# Reading a minibinder interface, side chain by side chain

We begin with a 63-residue minibinder built from three helices. Its target is a DUF4476 domain-containing protein from Rotaria, of which this sequence may be just one domain.

Target: MNSSMFDYLVRTVKKNNCPIYQMETIQVAIGAAGQVSGSQVAQLLKSVSTDDDKLELAKMAYGYAVDPASYATIVGETFSSSYTKAVLNAYIQRHW

Starting design: SLSDLKYFRYLIYLKAKKNGKVKEIPEIITSEQVKEWLKYVSPEEFFEVLKEEDKYLDEKAKQ

Here is the predicted structure of the unmutated complex.
Amino acid sequence: MNSSMFDYLVRTVKKNNCPIYQMETIQVAIGAAGQVSGSQVAQLLKSVSTDDDKLELAKMAYGYAVDPASYATIVGETFSSSYTKAVLNAYIQRHW
Amino acid sequence: SLSDLKYFRYLIYLKAKKNGKVKEIPEIITSEQVKEWLKYVSPEEFFEVLKEEDKYLDEKAKQ
């Protein structure tokens, strides 16, 4: 994602803690940009409170990732549980 | 808030309408509708939406 667009997205997500708002704005922005890095996804997920929501975003964002080989490692560090990391890895293997 | 989400969706609608792909605003703008409209919104146009949303949030916080 373009760095200026990414900066505005991060600001927008931080200004509104509504999970529904955060989930939609992140997903729409990744889709509109057409590409995203694992580090950008990890930074966005820091604003998302639950592992379930982080996982949903991480799965969607993988299809736009410019760094698919390192993506699971980078993004997986934002999860609170090793279970959620394992689910992301399984998803990526299935959709590789 | 959900009102902030409604405004965000409306800004995307305005871009799709400007591009001649949508004529009438629906009574309810759903997430599925927004996904469809994004097919007709360039990354640059979407960046304008984010800047407008950021401005809206800042102005709302002053109230």
């Amino acid at each position: 994602m373009n760095s200026s667009m990414f900066d505005y997205l991060v600001r927008t997500v931080k200004k509104n803690n509504c999970p529904i708002y955060q989930m939609e704005t992140i997903q729409v922005a990744i889709g509109a940009a057409g590409q995203v890095s694992g580090s950008q996804v990890a930074q966005l997920l820091k604003s998302v409170s639950t592992d379930d929501d982080k996982l949903e975003l991480a799965k969607m964002a993988y299809g736009y990732a410019v760094d698919p080989a390192s993506y699971a490692t980078i993004v997986g560090e934002t999860f609170s549980s090793s279970y959620t990391k394992a689910v992301l890895n399984a998803y990526i293997q299935r959709h590789w | 808030s959900l009102s902030d989400l409604k405004y965000f969706r409306y800004l995307i609608y305005l871009k799709a309408k400007k591009n001649g792909k949508v004529k009438e605003i629906p009574e309810i703008i759903t997430s599925e509708q927004v996904k469809e409209w994004l097919k007709y919104v360039s990354p640059e146009e979407f960046f304008e939406v984010l800047k407008e949303e950021d401005k809206y949030l800042d102005e709302k916080a002053k109230q």

The binder lays its first and third helices across a mostly helical face of the target. Helix 1 runs along target I20, Y21, E24, T25 and V28, with binder R9 forming a salt bridge to E24. Helix 2 touches target V28. Helix 3 presents F46, F47 and L50 to a largely nonpolar patch around target M5, Y8 and L9, and farther along, its D54 and D58 meet the positive charges of target R11 and K15.

Every structure and effect here is computed, with designs judged at their predicted interface, and nothing is measured. Each variant is made from the best design so far, which we call the template, and is compared with it. Substitutions are always in the binder.

## The binder's loop and the main helical face

We start with I25K/I28E, which replaces two loop isoleucines that have no steady contact with the target. For this variant, the predicted binding affinity improves, and it becomes the template. The new lysine and glutamate make no steady contact either, so the interface does not explain the gain. Charged side chains may simply suit a loop near water better.

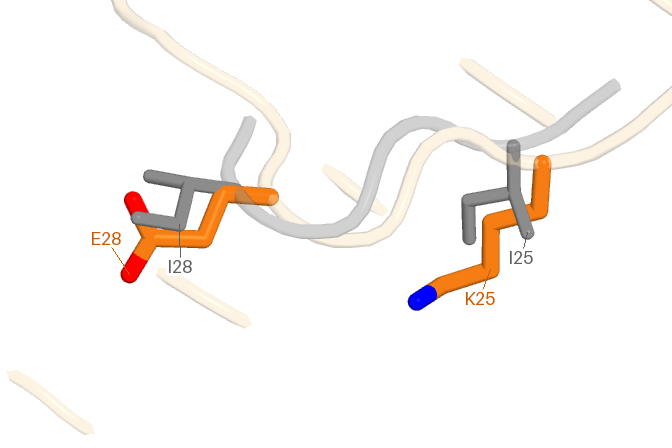
Binder substitutions I25K/I28E, with no target residue near enough to draw; in the close-ups, old side chains are gray, new ones orange and target residues blue. Throughout, dashed lines are the polar contacts of just the one model drawn; the text goes by what most predictions agree on, which may be fewer bonds.

Now consider L2F/S31Q/L38F/D54T. In the template, L2 rests on target I20, S31 grazes target E24 and L38 lies against target V28, while D54 touches target Y8 and pairs with R11 and K15. Following these substitutions, the target is predicted to be bound far worse than by the template. The phenylalanines keep the old contacts, and Q31 settles against target E24. Binder T54 hydrogen-bonds to target T12 but cannot form salt bridges. That lost charge is a plausible cause, though any of the four changes could contribute.

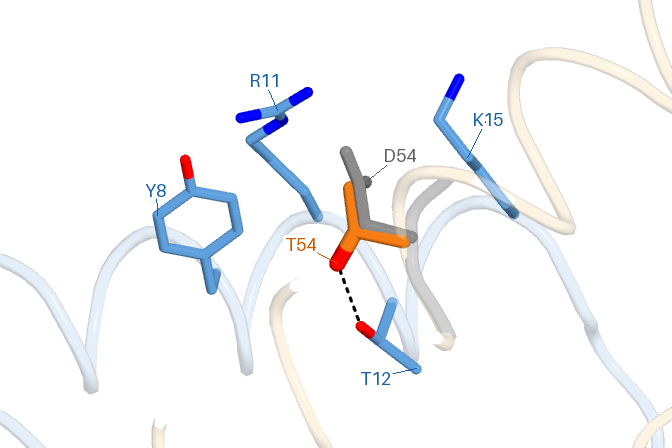
D54T beside target Y8, R11, T12 and K15.

L5F/P43M/K51Q/D54Y also changes the aspartate facing target R11 and K15. Of the others, L5 sits on target Y21 and E24, P43 is just within reach of target M5 and A32, and K51 leans on target Y8. In the presence of these substitutions, modelled binding appears greatly diminished. The complex has no reliable predicted arrangement, so there are no new contacts to interpret and no way to single out a cause.

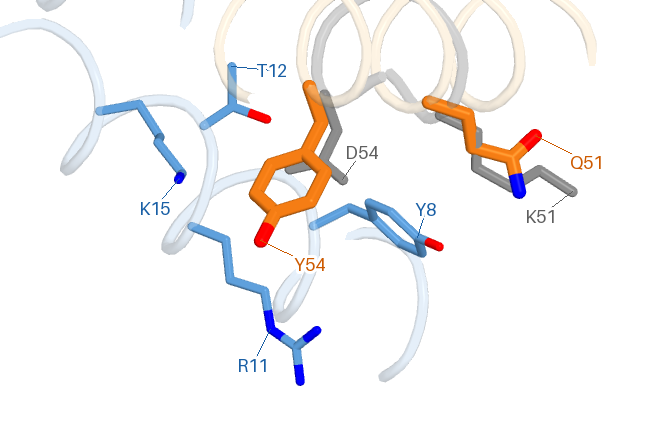
D54Y and K51Q with target Y8, R11, T12 and K15.

F8Y/L38F alters two residues that meet target V28, with F8 also covering target T25. With this pair applied, predicted binding is sharply reduced. The binder's new tyrosine leaves V28 and lies against target Y21, E24 and T25, while F38 touches target V28 and G31. Binder D4 and L5 also lose contacts. The extra bulk may be pushing helix 1 out of position.

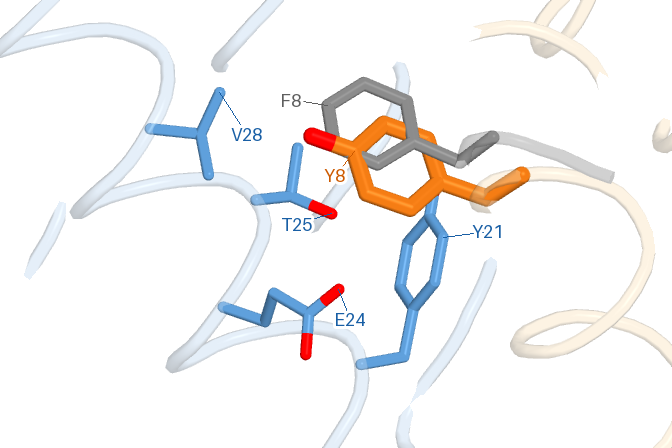
F8Y among target Y21, E24, T25 and V28.

Next comes L5I/R9Y/L57Y/D58E. Binder L5 contacts target Y21 and E24, and L57 contacts target T12 and K15. Binder R9 and D58 form salt bridges to target E24 and K15, respectively. For this variant, the computed affinity declines steeply. Binder I5 shifts toward target I20, and Y57 gains a hydrogen bond to target N16. But Y9 merely rests on target E24, and E58 hardly reaches target K15. The new contacts probably cannot make up for the broken charge pairs.

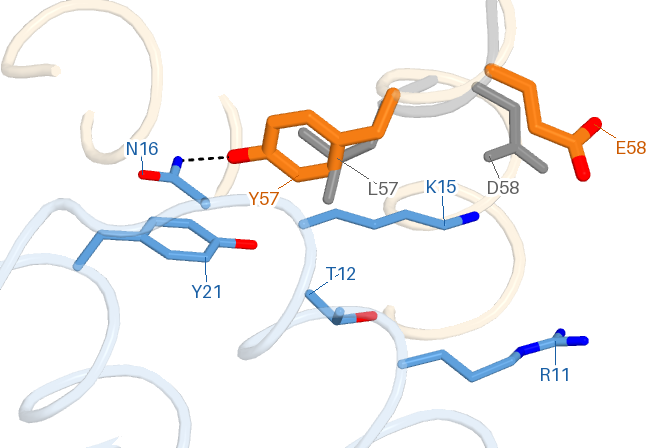
L57Y/D58E near target R11, T12, K15, N16 and Y21.

## The patch around target M5

F47W enlarges a ring that lies on target S4, M5 and Y8. Following this substitution, the target is expected to be bound much worse than by the template. Tryptophan touches the very same residues, so the contacts alone give no explanation. A reasonable inference is that the larger ring fits the space poorly.

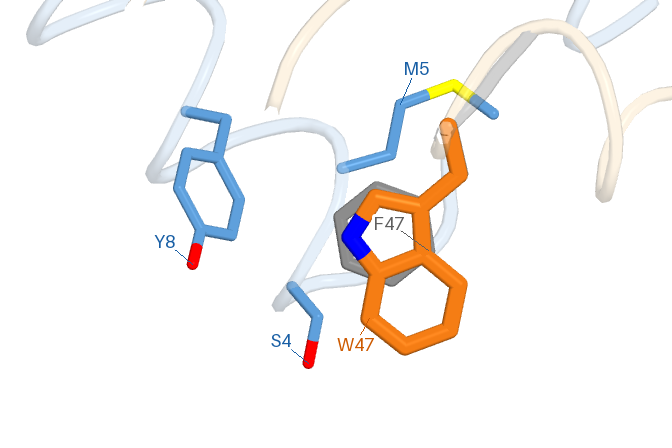
F47W against target S4, M5 and Y8.

P43E replaces the proline that only brushes target M5 and A32. In the presence of P43E, predicted binding appears essentially unaffected, and the template stays. The glutamate rests on target A33, and binder L50 picks up target M5. The new charge finds no salt bridge, which may be why it adds so little.

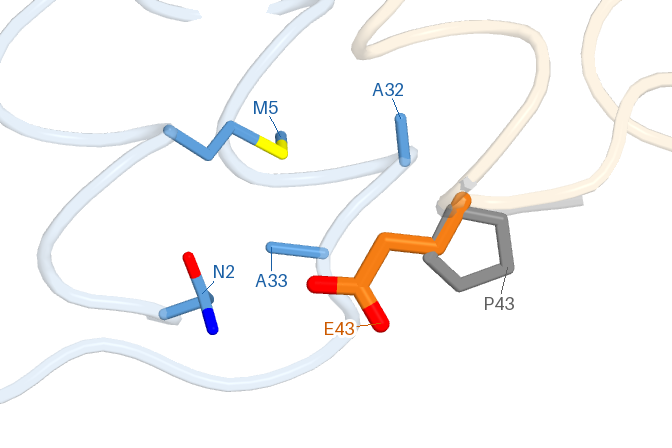
P43E near target N2, M5, A32 and A33.

One helical turn along, F46M replaces a ring that sits among target M5, V28, A29 and A32. With F46M applied, computed binding is enhanced, and we carry the methionine forward. It keeps all of those partners except A29. Meanwhile, binder P43 reaches target A33, L50 reaches target M5, and D58 gains a salt bridge to target R11. A slimmer, flexible side chain perhaps lets helix 3 settle more comfortably.

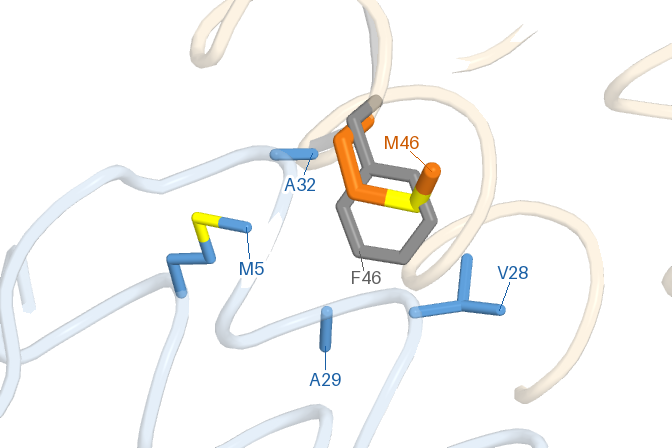
F46M among target M5, V28, A29 and A32.

## Across helices 1 and 3

F8Y/D54E adds a hydroxyl to the ring on target T25 and V28, and lengthens the acid that pairs with target R11 and K15. For this variant, the predicted affinity declines. The binder's tyrosine keeps its packing and hydrogen-bonds to the backbone of target T25. Binder E54 retains its salt bridges, but D58 loses the one to target R11. The longer acid may disturb its neighbor, though we cannot separate its effect from the tyrosine's.

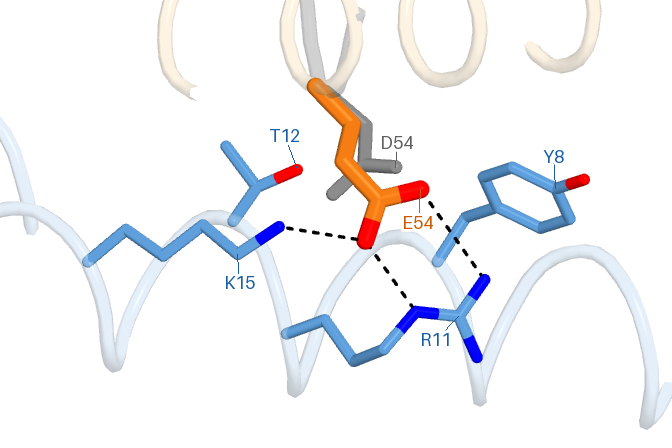
D54E with target Y8, R11, T12 and K15.

In D4M/P43F, the aspartate being replaced hydrogen-bonds to target N16 and touches Y21, while the proline rests on target A33. Following this pair, the target is predicted to be bound far less well than by the template. Binder M4 keeps target Y21 but loses the hydrogen bond, and F43 lies on target N2 and M5. Binder L2, V34 and D58 all give up contacts. Such scattered losses suggest that the whole binder sits a little differently.

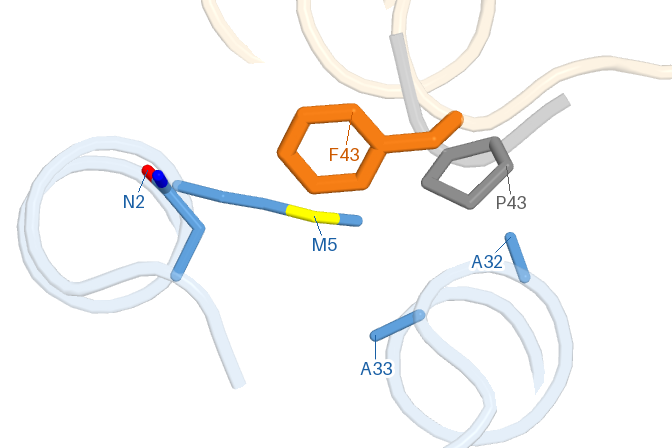
P43F near target N2, M5, A32 and A33.

Now take F8L/E27K/F47A/E53Q. Binder F8 covers target T25 and V28, and F47 covers target S4, M5 and Y8. Binder E27 is a loop residue with no steady partner, and E53 hydrogen-bonds to target Y21. In the presence of these substitutions, modelled binding appears enhanced, and this becomes the template.

Binder L8 keeps only target T25, A47 keeps only target M5, Q53 moves to target T12, and K27 stays clear of the interface. But look at the neighbors: binder I12 now reaches target V28, L50 reaches target Y8, and S31 hydrogen-bonds to target E24. Removing large rings may let the surfaces come closer, although the credit belongs to the set as a whole.

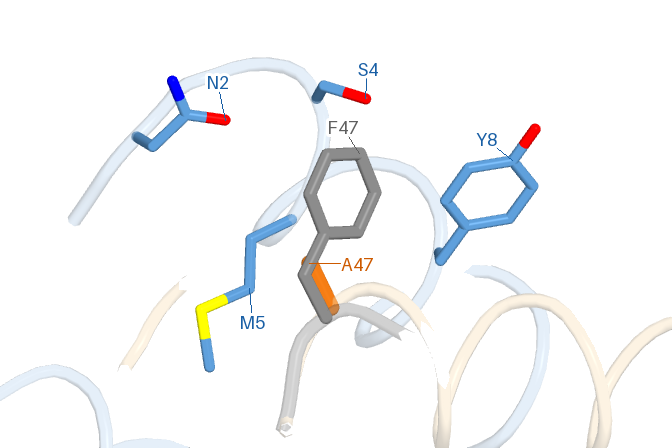
F47A with target N2, S4, M5 and Y8.

## The nonpolar surface from target M5 to V28

L50T changes a leucine that now spans target M5, Y8 and L9. With L50T applied, predicted binding is greatly reduced. Threonine keeps target Y8 and L9 but no longer reaches M5, and binder L2 comes away from target I20. A short, polar side chain probably leaves this hydrophobic spot poorly filled.

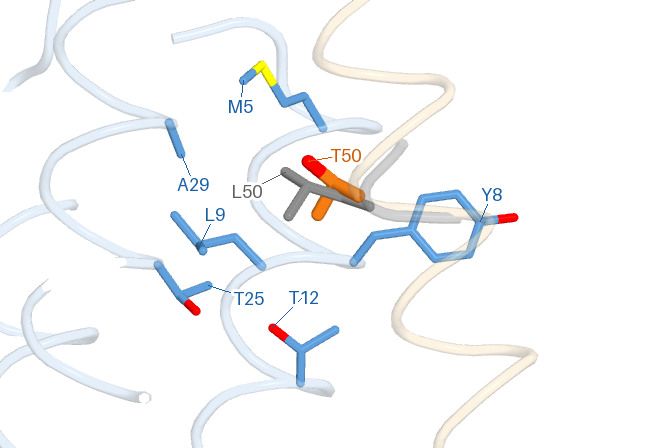
L50T surrounded by target M5, Y8, L9, T12, T25 and A29.

On helix 2, K35F replaces a lysine that scarcely meets target Q27. For the K35F variant, the computed affinity holds roughly steady, so we keep the lysine. The ring lies on target Q27 and V28, and binder L38 reaches target G31, but D58 loses its salt bridge to target R11. The gains and the loss may cancel.

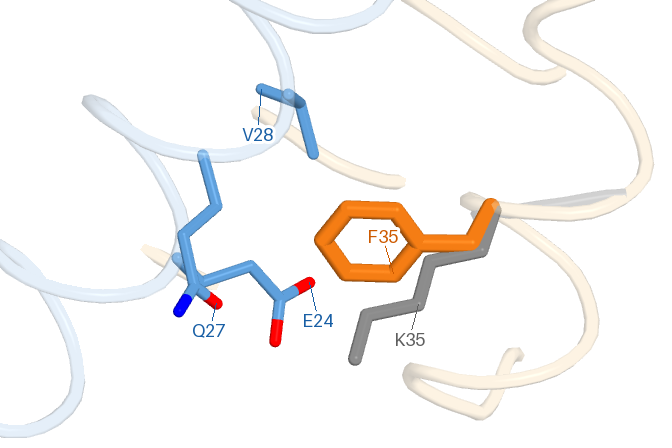
K35F beside target E24, Q27 and V28.

L8F/M46F/A47L/L57I restores two of the starting phenylalanines and changes two aliphatic residues. In the template, L8 touches target T25, M46 touches target M5 and A32, A47 touches target M5, and L57 touches target T12 and K15. Following these substitutions, the target is expected to be bound worse than by the template. Both rings reach target V28, L47 adds target S4, and I57 keeps the leucine's partners. Yet binder L2, I12 and P43 lose their contacts. As the earlier F46M result suggests, bulk here may come at the expense of fit elsewhere.

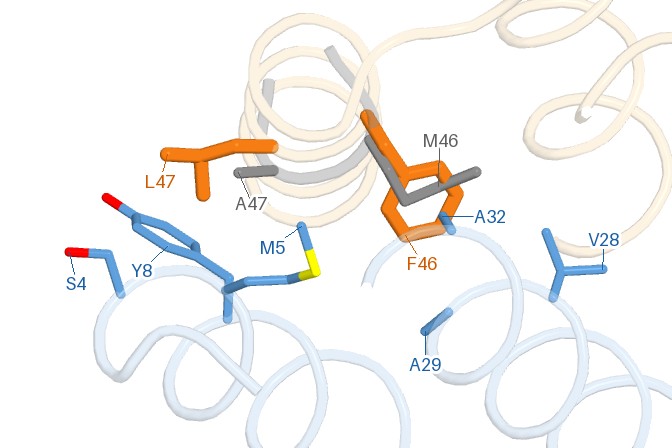
M46F/A47L with target S4, M5, Y8, V28, A29 and A32.

## The polar rim

R9K/A47E/L57K/D58E changes the arginine paired with target E24 and the aspartate paired with target R11 and K15. It also puts charges in place of A47, on target M5, and L57, on target T12 and K15. In the presence of this set, predicted binding appears strongly diminished. Binder E47 gains a hydrogen bond to target S4, but K9 and E58 keep only glancing contact with their partners. Binder K57 brings a positive charge up against target K15. The lost salt bridges suggest that keeping a charge is not enough when the side chain's shape changes.

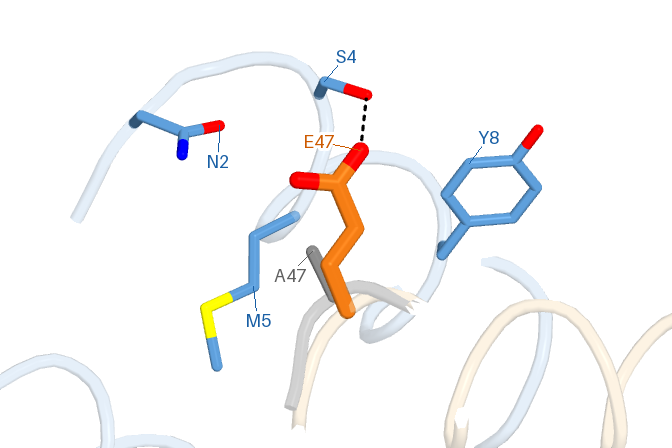
A47E near target N2, S4, M5 and Y8.

S1N/S31H replaces two serines: S1 makes a backbone hydrogen bond to target N16, and S31 hydrogen-bonds to target E24. With this pair applied, computed binding is more or less maintained, and the template is unchanged. Both hydrogen bonds survive, and H31 also rests against target E24. A bond made through the backbone presumably depends little on the side chain.

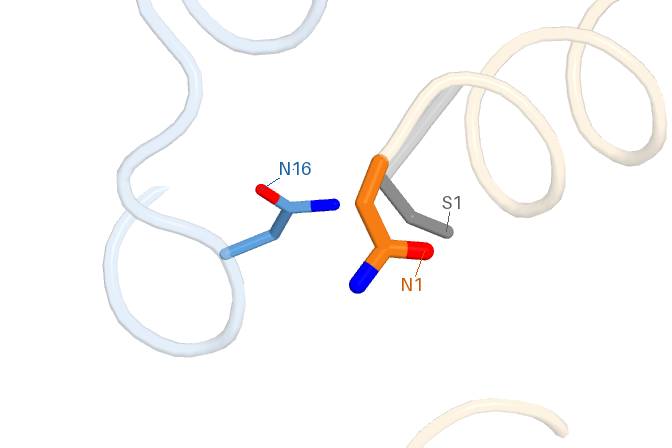
S1N next to target N16.

R9K/D54W changes the binder's partner for target E24, along with the aspartate that lies on target Y8 and pairs with R11 and K15. For this variant, the predicted affinity falls sharply. Binder K9 again hardly reaches target E24. Binder W54 lies against target Y8 and R11 without any salt bridge, and D58 loses its own to target R11. Weakened charge pairing on both helices is the likely reason.

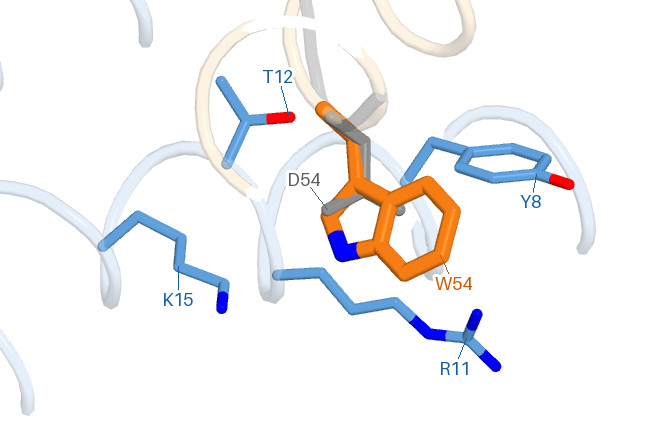
D54W with target Y8, R11, T12 and K15.

K51E reverses the charge of a residue leaning on target Y8. Following K51E, the target is predicted to be bound about as well as by the template, which we retain. The glutamate still touches target Y8 and adds a hydrogen bond to it. That bond may be worth little if water can satisfy the same groups.

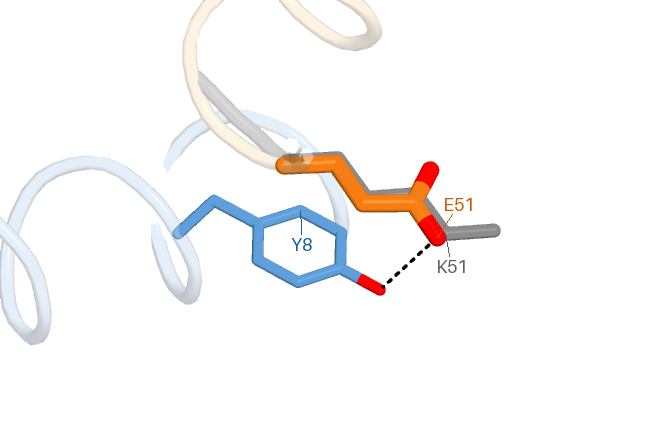
K51E beside target Y8.

## What this target wants

The best design overall carries F8L/I25K/E27K/I28E/F46M/F47A/E53Q. It is predicted to bind far better than the starting design, and its interface is modelled with confidence.

Final design: SLSDLKYLRYLIYLKAKKNGKVKEKPKEITSEQVKEWLKYVSPEEMAEVLKEQDKYLDEKAKQ

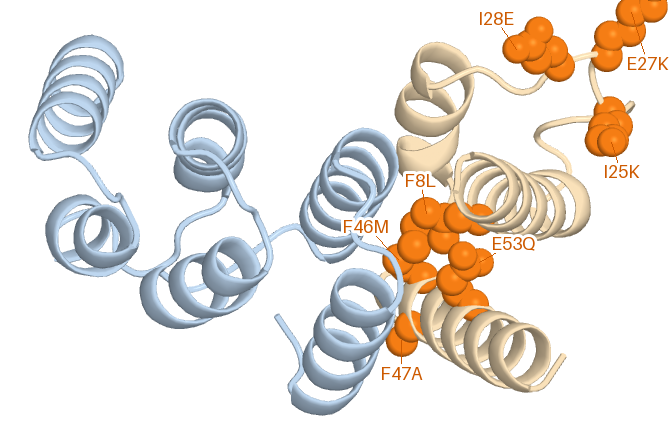
The whole final complex, with the target pale blue, the binder pale orange and the side chains that differ from the start shown as orange spheres.

The predictions favor nonpolar side chains of moderate size over the surface formed by target M5, Y8, L9, T25, V28 and A32. The clearest evidence comes from single substitutions in the binder: leucine beats threonine at 50, methionine beats phenylalanine at 46, and tryptophan is a poor choice at 47. Leucine at 8 and alanine at 47 fit this picture, as do the charged loop residues fit a position away from the interface, but all are supported only in combination.

Around that center, the predictions favor binder R9 for target E24, and binder D54 and D58 for target R11 and K15. Every variant that alters one of these fares worse, even when the charge is kept, although each also carries other substitutions. The best design also retains binder D4 for target N16, and leucines at 2, 5, 38 and 57. Binder positions 1, 31, 35, 43 and 51 each tolerate at least one replacement.

What the predictions advise against is crowding the center with large rings, putting a short polar residue at binder position 50, or trading well-placed salt bridges for extra packing.